# Redesigning a minibinder against a DUF1902 protein

Our target was a DUF1902 domain-containing protein from Alphaproteobacteria. Its binding site combined a hydrophobic patch, formed by strands and their connecting loop, with a neighbouring acidic stretch.

The target sequence: MTYEVQQFTICDGWVNTWTVHHEDGSSAPETFPTEEEALAALAEFLSEIEEEIAAGQRDEDEGYTSDEFRIAKAGAP

The starting binder, 88 residues long: SREEMEKRIKRLAKTFAKDTLAEINRLREEGAGEEEIERRVEELIERMISNLREVLDEDDMELFQELAIENLKANGLEDVIPILLKVM

Here is the predicted structure of the unmutated complex.
């Protein structure tokens, strides 16, 4: 059983918007072996975005909030 | 926090208007008539509002409506405002 980080989108609701790109050019939705690893990845992502905003590399209106993400079992409806 | 939720609602309202504009532009490039555009836009707005109600309470929906109207005007979509109000 694997987990994913889902983002709320206005048109499609909760969807996994994270993608892993493989060296052969293929891609797949990003998943994690445990809920804890998914939560850690989300926390790291949000932290990186905040650092980019603080450094002036990203506009504040291009940021994210934790409320727009959730952890779900991969493949669950 | 309340501050984070308000930032989220502001971004949602901005995205709402931009996605609506993009759909209208796509339909015009496809040669759709104005009645078809209006029908498809209403369907899109119904879907977006339905999704928003899953994550926003009524007070948040009221703030979203206010900001969505502002963003529609900013994008030249004043004609969409009556459609939004009908759906909400």
């Amino acid at each position: 059983m694997t987990y994913e980080v889902q983002q709320f989108t206005i048109c499609d609701g909760w969807v996994n918007t994270w993608t892993v790109h493989h060296e052969d050019g293929s891609s797949a939705p990003e998943t994690f072996p445990t809920e804890e690893e998914a939560l850690a990845a989300l926390a790291e992502f949000l932290s990186e975005i905040e650092e980019e905003i603080a450094a002036g590399q990203r506009d504040e209106d291009e940021g994210y909030t934790s409320d727009e993400f959730r952890i779900a079992k991969a493949g669950a409806p | 926090s309340r501050e984070e939720m308000e930032k989220r609602i502001k971004r949602l309202a901005k995205t709402f208007a931009k996605d609506t504009l993009a759909e209208i532009n796509r339909l015009r490039e496809e040669g759709a008539g104005e009645e078809e555009i209006e029908r498809r836009v209403e369907e899109l707005i119904e879907r977006m509002i339905s999704n928003l109600r899953e994550v926003l309470d009524e007070d948040d929906m009221e703030l979203f409506q206010e900001l969505a109207i502002e963003n529609l005007k900013a994008n030249g979509l004043e004609d969409v405002i009556p459609i939004l109000l009908k759906v909400m």

At the outset, the binder's second helix lay against target Phe8, Ile10, Cys11 and Trp14. Its first helix shared that patch and also reached target Asp61, Asp67 and Glu68. All structures were computed, as was every verdict on binding; nothing was measured. Each mutant was made from, and compared with, the best binder so far, our working design.

## Phe16Tyr, Asp19Asn and Arg47Phe

The predicted outcome of Phe16Tyr, Asp19Asn and Arg47Phe was a large loss of binding. Binder Phe16 had rested on target Ile10, Asp19 had grazed the same loop, and Arg47 had hydrogen-bonded to the backbone of target Cys11. The mutant could not be placed reliably, leaving no new contacts to interpret, and was dropped.

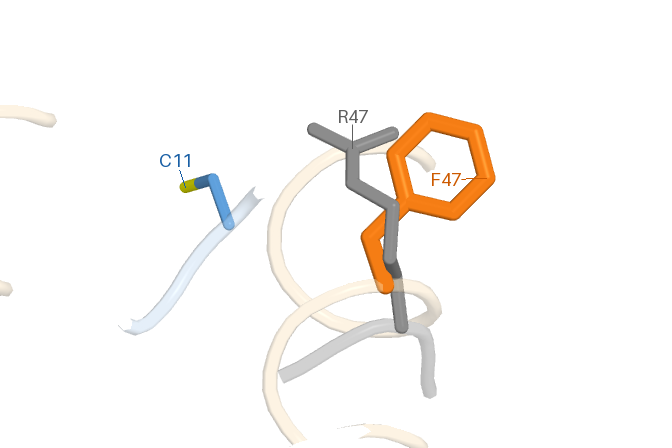
Arg47Phe beside target Cys11, with the old side chain gray, the new one orange and the target blue. Here and below, any dashes link polar atoms that lie close in one sampled model; the description keeps to bonds found in a majority of the models.

## Arg8Trp and Arg11Leu

Following Arg8Trp and Arg11Leu, the binder was predicted to hold the target more tightly. Binder Trp8 gave up arginine's hydrogen bond to the target's Asp67 backbone, but stayed against Asp67 and Glu68 and also reached target Phe8. Binder Leu11 made no lasting contact, whereas arginine had engaged target Gly63, Tyr64 and Glu68. Perhaps the broad indole ring buried enough surface to repay those losses, though neither mutation was tested alone. Both entered the working design.

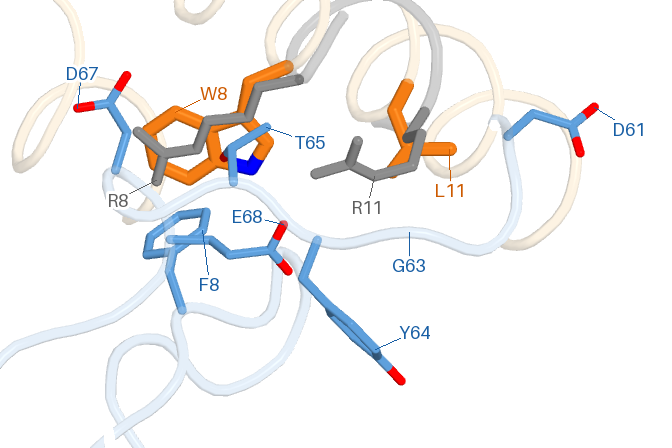
Arg8Trp and Arg11Leu among target Phe8, Tyr64, Asp67 and Glu68.

## Met5Asn, Asn51His and Leu52Tyr

Versus the working design, the Met5Asn, Asn51His and Leu52Tyr mutant was computed to be much the weaker binder. Binder Asn51 had hydrogen-bonded to the backbone of target Ile10 and Cys11, Leu52 had covered target Phe8 and Ile10, and Met5 had met target Asp67. No convincing complex emerged, possibly because two rings crowded a closely fitted surface.

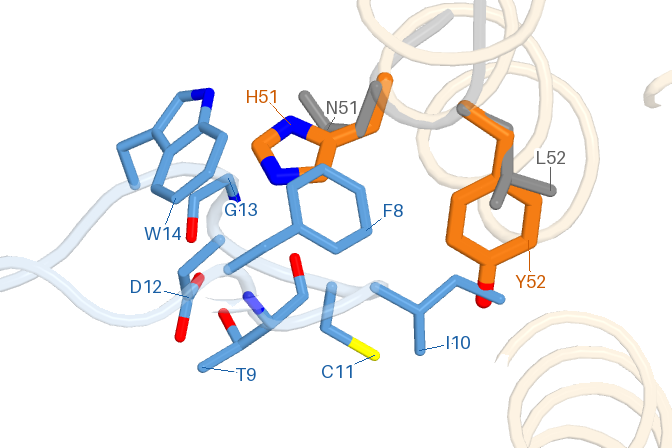
Asn51His and Leu52Tyr, overlaid on the earlier pose, beside target Phe8 through Trp14.

## Lys7Arg, Trp8Tyr and Arg47Asn

With Lys7Arg, Trp8Tyr and Arg47Asn, modelled binding fell far short of the working design. Binder Arg7 made fuller contact with target Glu60, and Asn47 preserved the hydrogen bond to target Cys11. Binder Tyr8, however, lay on target Thr65 and Glu68, without tryptophan's contacts to Phe8 and Asp67. That shorter reach was a plausible cause, though not an isolated one.

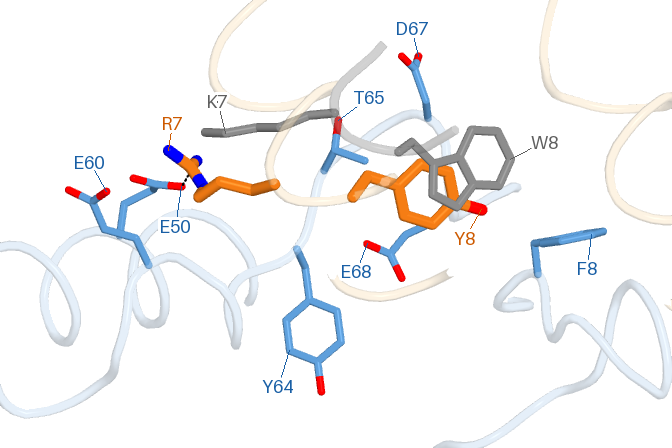
Trp8Tyr and Lys7Arg near target Phe8, Glu60, Thr65 and Glu68.

## Arg47Lys and Pro82Glu

The binder with Arg47Lys and Pro82Glu was a comparable hit in the predictions. Binder Lys47 leaned on target Cys11 in place of arginine's hydrogen bond, while position 82 remained out of steady contact. Neither mutation was kept.

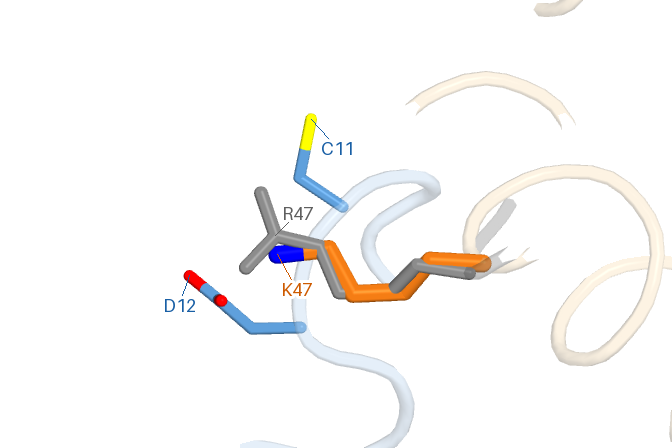
Arg47Lys next to target Cys11 and Asp12.

## Arg47Met, Met48Ile and Leu52Met

The computed effect of Arg47Met, Met48Ile and Leu52Met was a loss of binding. Binder Met47 touched target Cys11 without hydrogen-bonding, and positions 48 and 52 kept their partners. Binder Thr15 replaced Phe16 against target Ile10. Side-chain shape may have mattered, but such similar contacts did not explain the decline.

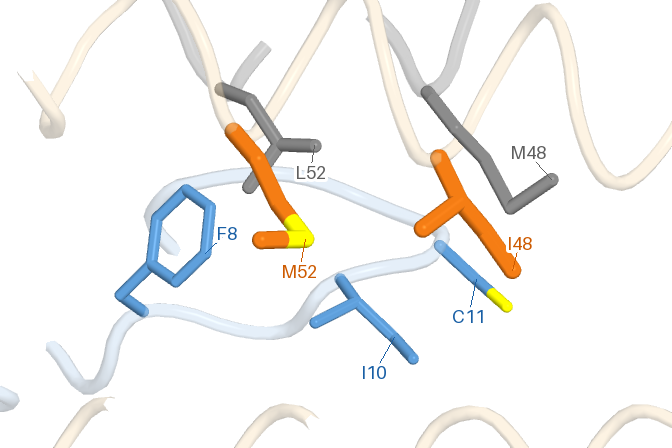
Met48Ile and Leu52Met against target Phe8, Ile10 and Cys11.

## Glu4Asp and Phe16Pro

After Glu4Asp and Phe16Pro, the binder was expected to bind less tightly. Binder Glu4 had sat near the like charge of target Asp67, which the shorter aspartate only brushed. Binder Pro16 largely lost phenylalanine's contact with target Ile10, and Thr15 settled there instead. Proline lacks a backbone amide hydrogen, so it may also have disturbed the first helix.

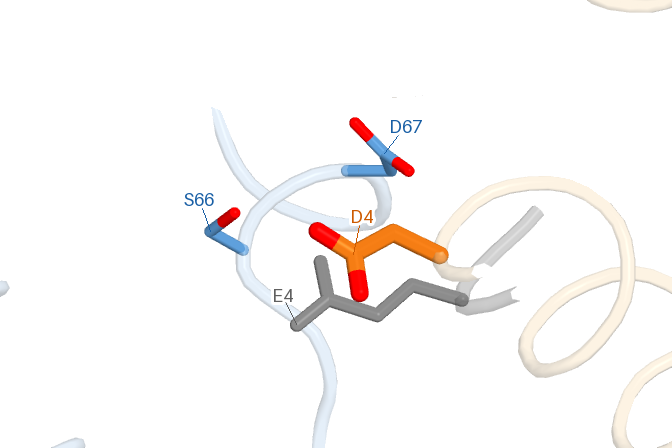
Glu4Asp near target Ser66 and Asp67.

## Met5Ile and Leu44Phe

Against the working design, the Met5Ile and Leu44Phe mutant was predicted to be the weaker binder. Binder Ile5 mostly withdrew from target Asp67, while Phe44 rested on target Cys11, which leucine had scarcely reached. This exchange did not reveal which mutation carried the cost.

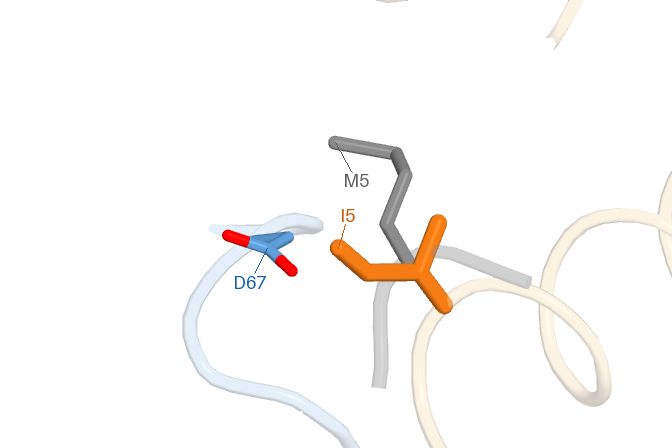
Met5Ile beside target Asp67.

## Asp19Ala, Glu43Arg and Ala74Glu

With Asp19Ala, Glu43Arg and Ala74Glu, computed binding roughly matched the working design. Binder Ala19 loosened aspartate's contact with target Cys11, and the other two positions had no steady partner before or after. That contact therefore seemed dispensable, and the working design stood.

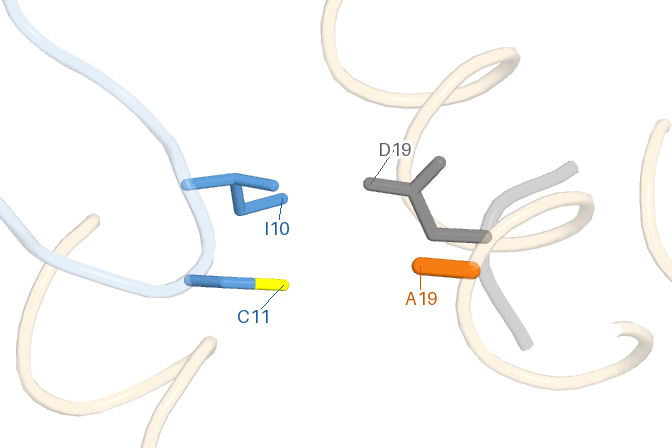
Asp19Ala near target Ile10 and Cys11.

## Thr15Arg, Arg28Glu and Arg47Lys

The binder with Thr15Arg, Arg28Glu and Arg47Lys was a far stronger predicted hit. Binder Thr15 had only grazed target Ile10, but Arg15 formed a salt bridge with target Glu68 and a hydrogen bond to the Gly63 backbone. We had seen both interactions before, made by the binder's original Arg11. Binder Leu11 now settled on target Asp61 and Tyr64, and binder Leu12 took over from Phe16 on target Ile10.

Binder Lys47 touched target Cys11 and retained the backbone hydrogen bond, while position 28 stayed clear of the interface. Since Arg47Lys had made little apparent difference earlier, Arg15 was the likeliest contributor, although it was never tested alone. All three mutations were carried forward.

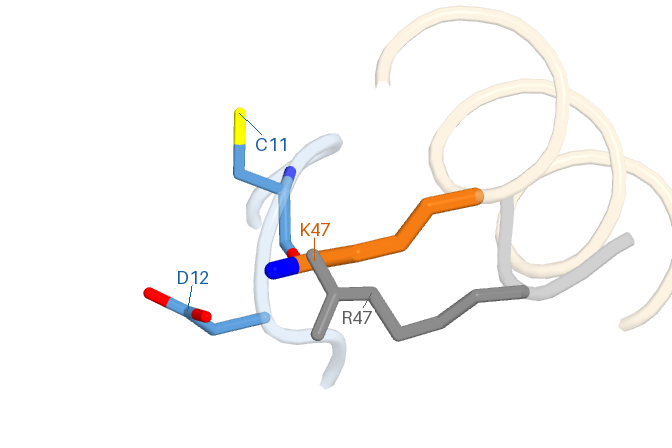
Arg47Lys alongside target Cys11 and Asp12.

## Trp8Phe, Leu11Arg and Arg15Asp

The modelled result of Trp8Phe, Leu11Arg and Arg15Asp was a steep loss of binding. Binder Phe8 missed target Thr65, and Asp15 surrendered the bonds to target Gly63 and Glu68. Binder Arg11 picked both up, yet that did not rescue the mutant. A carboxylate near an acidic surface, together with a smaller ring, may have outweighed it.

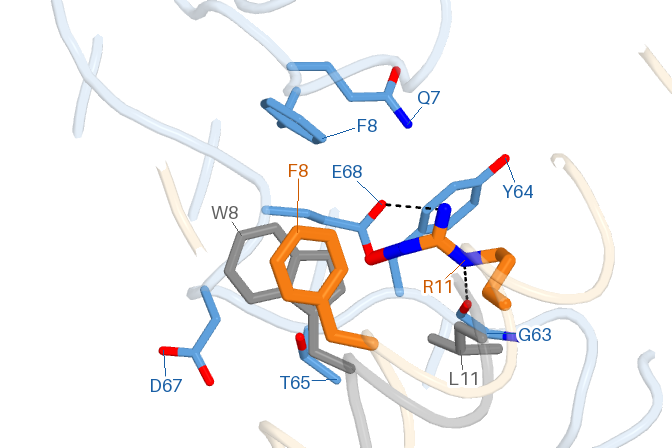
Trp8Phe and Leu11Arg among target Phe8, Gly63, Thr65 and Glu68.

## Arg15Glu and Lys47Thr

Following Arg15Glu and Lys47Thr, the predicted grip on the target was looser. Binder Glu15 left target Gly63 and Glu68 for Ile10, lying against it and hydrogen-bonding to its backbone. Binder Thr47 hardly reached target Cys11. Although binder Phe16 and Phe64 replaced Leu12 on target Ile10, the new contacts apparently could not repay the old.

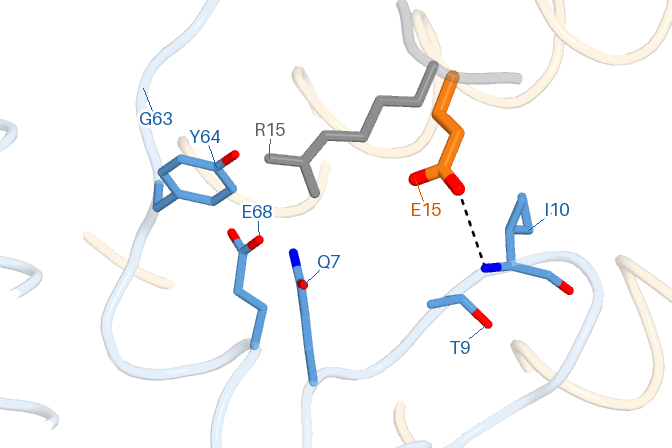
Arg15Glu with target Ile10, Gly63 and Glu68.

## Leu12Arg and Arg15Ala

Compared with the working design, the Leu12Arg and Arg15Ala mutant was modelled as a far weaker binder. It had no dependable bound arrangement. Alanine could not supply the salt bridge to target Glu68, and arginine presumably put a charge where binder Leu12 had covered the target's nonpolar Phe8 and Ile10.

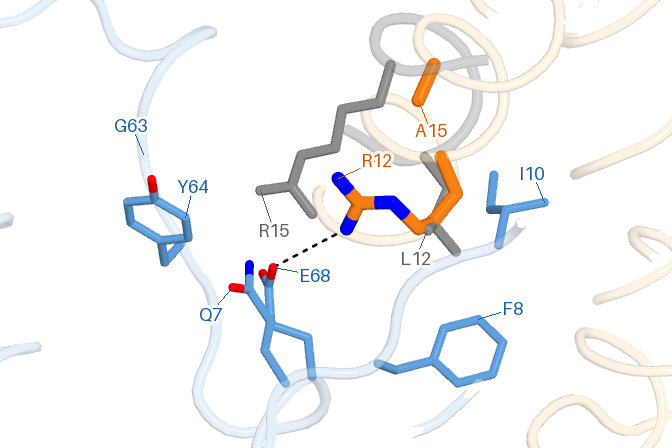
Leu12Arg and Arg15Ala near target Phe8, Ile10, Gly63 and Glu68.

## Trp8Phe, Arg15Glu and Asn51Arg

The Trp8Phe, Arg15Glu and Asn51Arg mutant greatly underperformed the working design in predicted binding. It replaced the binder's indole, its salt-bridging arginine and the amide that held the target's Ile10 and Cys11 backbone, all at once. Its placement was too uncertain for us to divide the blame.

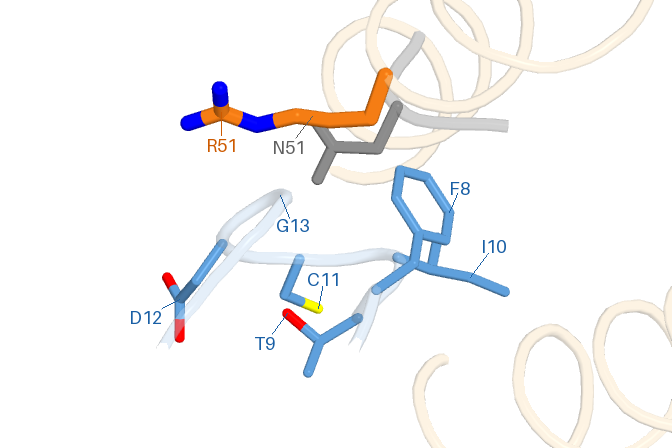
Asn51Arg beside target Phe8 through Gly13.

## Asp19Trp and Lys47Leu

The binder with Asp19Trp and Lys47Leu was computed to be about as good a hit as the working design. Both new side chains rested on target Cys11, and binder Phe16 replaced Leu12 on target Ile10. Lysine's hydrogen bond was gone, suggesting that nonpolar contact could stand in for it. The pair was not adopted.

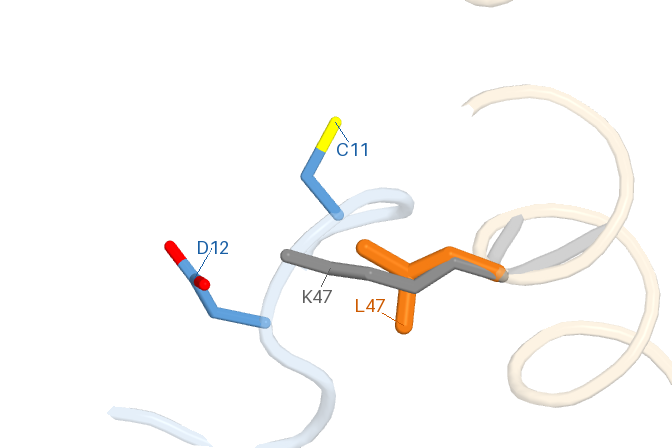
Lys47Leu next to target Cys11 and Asp12.

## Arg15Tyr and Lys47Ile

The predicted consequence of Arg15Tyr and Lys47Ile was a large drop in binding. Binder Tyr15 merely skimmed target Asp61, losing the bonds to Gly63 and Glu68, while binder Ile47 scarcely met target Cys11. Binder Lys7, Leu11 and Leu12 also lost contacts, so the first helix may have been seated less well, despite gains at Met5 and Phe16.

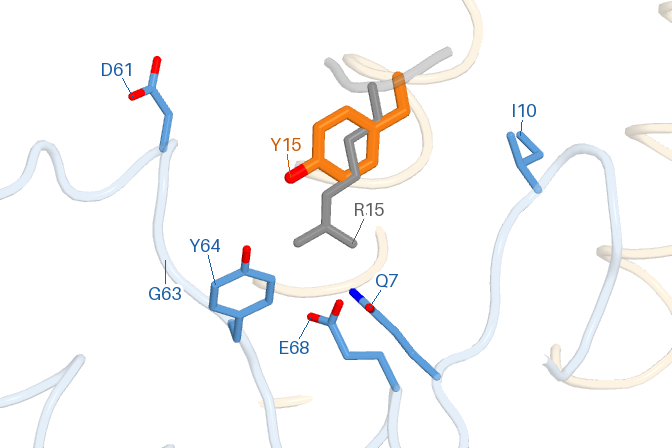
Arg15Tyr among target Asp61, Gly63, Tyr64 and Glu68.

## Leu12Gly and Arg15Leu

After Leu12Gly and Arg15Leu, the binder was expected to bind far less tightly. No trustworthy complex was found. Glycine removed the side chain covering target Phe8 and Ile10 and may have destabilized the helix, while leucine offered no charge for target Glu68.

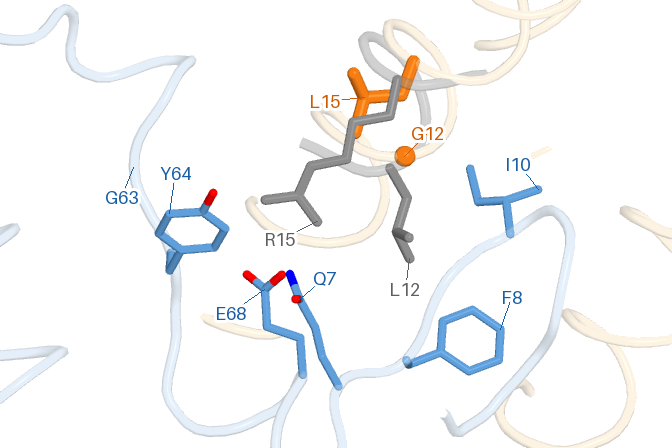
Arg15Leu and Leu12Gly near target Phe8, Ile10, Gly63 and Glu68.

## Leu11Arg and Lys47Asp

Versus the working design, the Leu11Arg and Lys47Asp mutant was the weaker binder by prediction. Binder Arg11 again bonded to target Gly63 and Glu68, but Asp47 lost target Cys11. Binder Lys7, Leu12 and Lys14 shed contacts as Met5, Phe16 and Phe64 gained them. With binder Arg15 already serving the same partners, a second arginine perhaps added little. Neither mutation was kept.

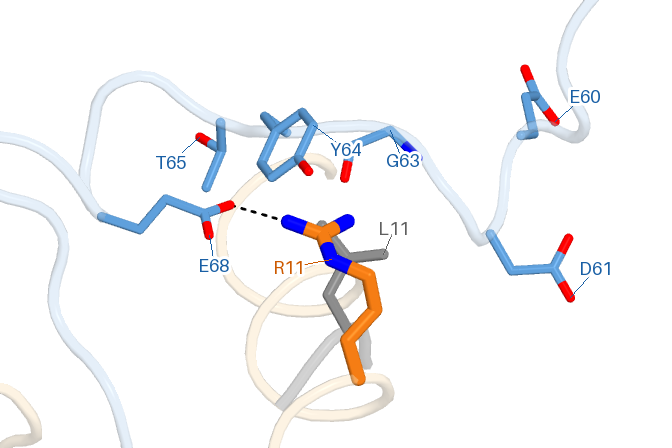
Leu11Arg among target Asp61, Gly63, Tyr64 and Glu68.

## The resulting design

The best design carried Arg8Trp, Arg11Leu, Thr15Arg, Arg28Glu and Arg47Lys. Its predicted binding was far better than the starting binder's, and its interface was modelled with confidence.

Its sequence: SREEMEKWIKLLAKRFAKDTLAEINRLEEEGAGEEEIERRVEELIEKMISNLREVLDEDDMELFQELAIENLKANGLEDVIPILLKVM

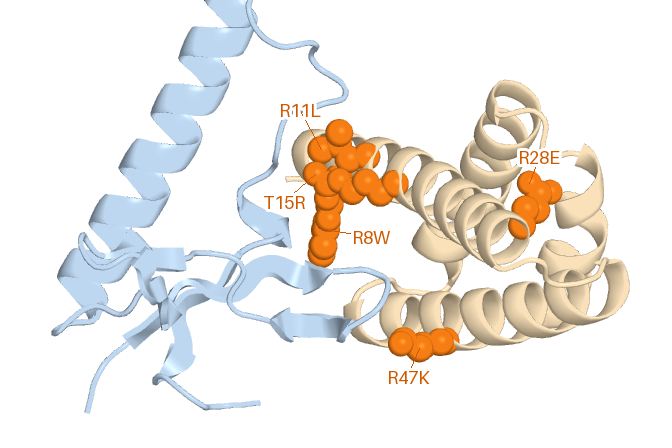
The whole final complex, with the target pale blue, the binder pale orange and the changed side chains as orange spheres.

## What this target wanted from a binder

Over the target's Phe8, Ile10, Cys11 and Trp14, the predictions favored a nonpolar cover of binder Leu12, Met48, Leu52 and Val55, with the small amide of Asn51 hydrogen-bonding to the target loop's backbone. They favored tryptophan at binder position 8, spanning from that patch to the acidic stretch.

Along that stretch, they favored arginine at binder position 15, reaching target Gly63 and Glu68, with binder Leu11 against target Asp61 and Tyr64. Binder Lys7 and Lys14 added salt bridges to target Glu50 and Asp61, respectively. Binder position 47 seemed more forgiving, accommodating arginine, lysine or leucine against target Cys11, and position 19 tolerated both alanine and tryptophan.

The predictions disfavored mutants with a smaller ring at binder position 8, arginine or glycine at 12, any tested replacement of Arg15, proline in the first helix, or bulkier residues at 51 and 52. Because every mutant combined mutations, each of these preferences remained an inference.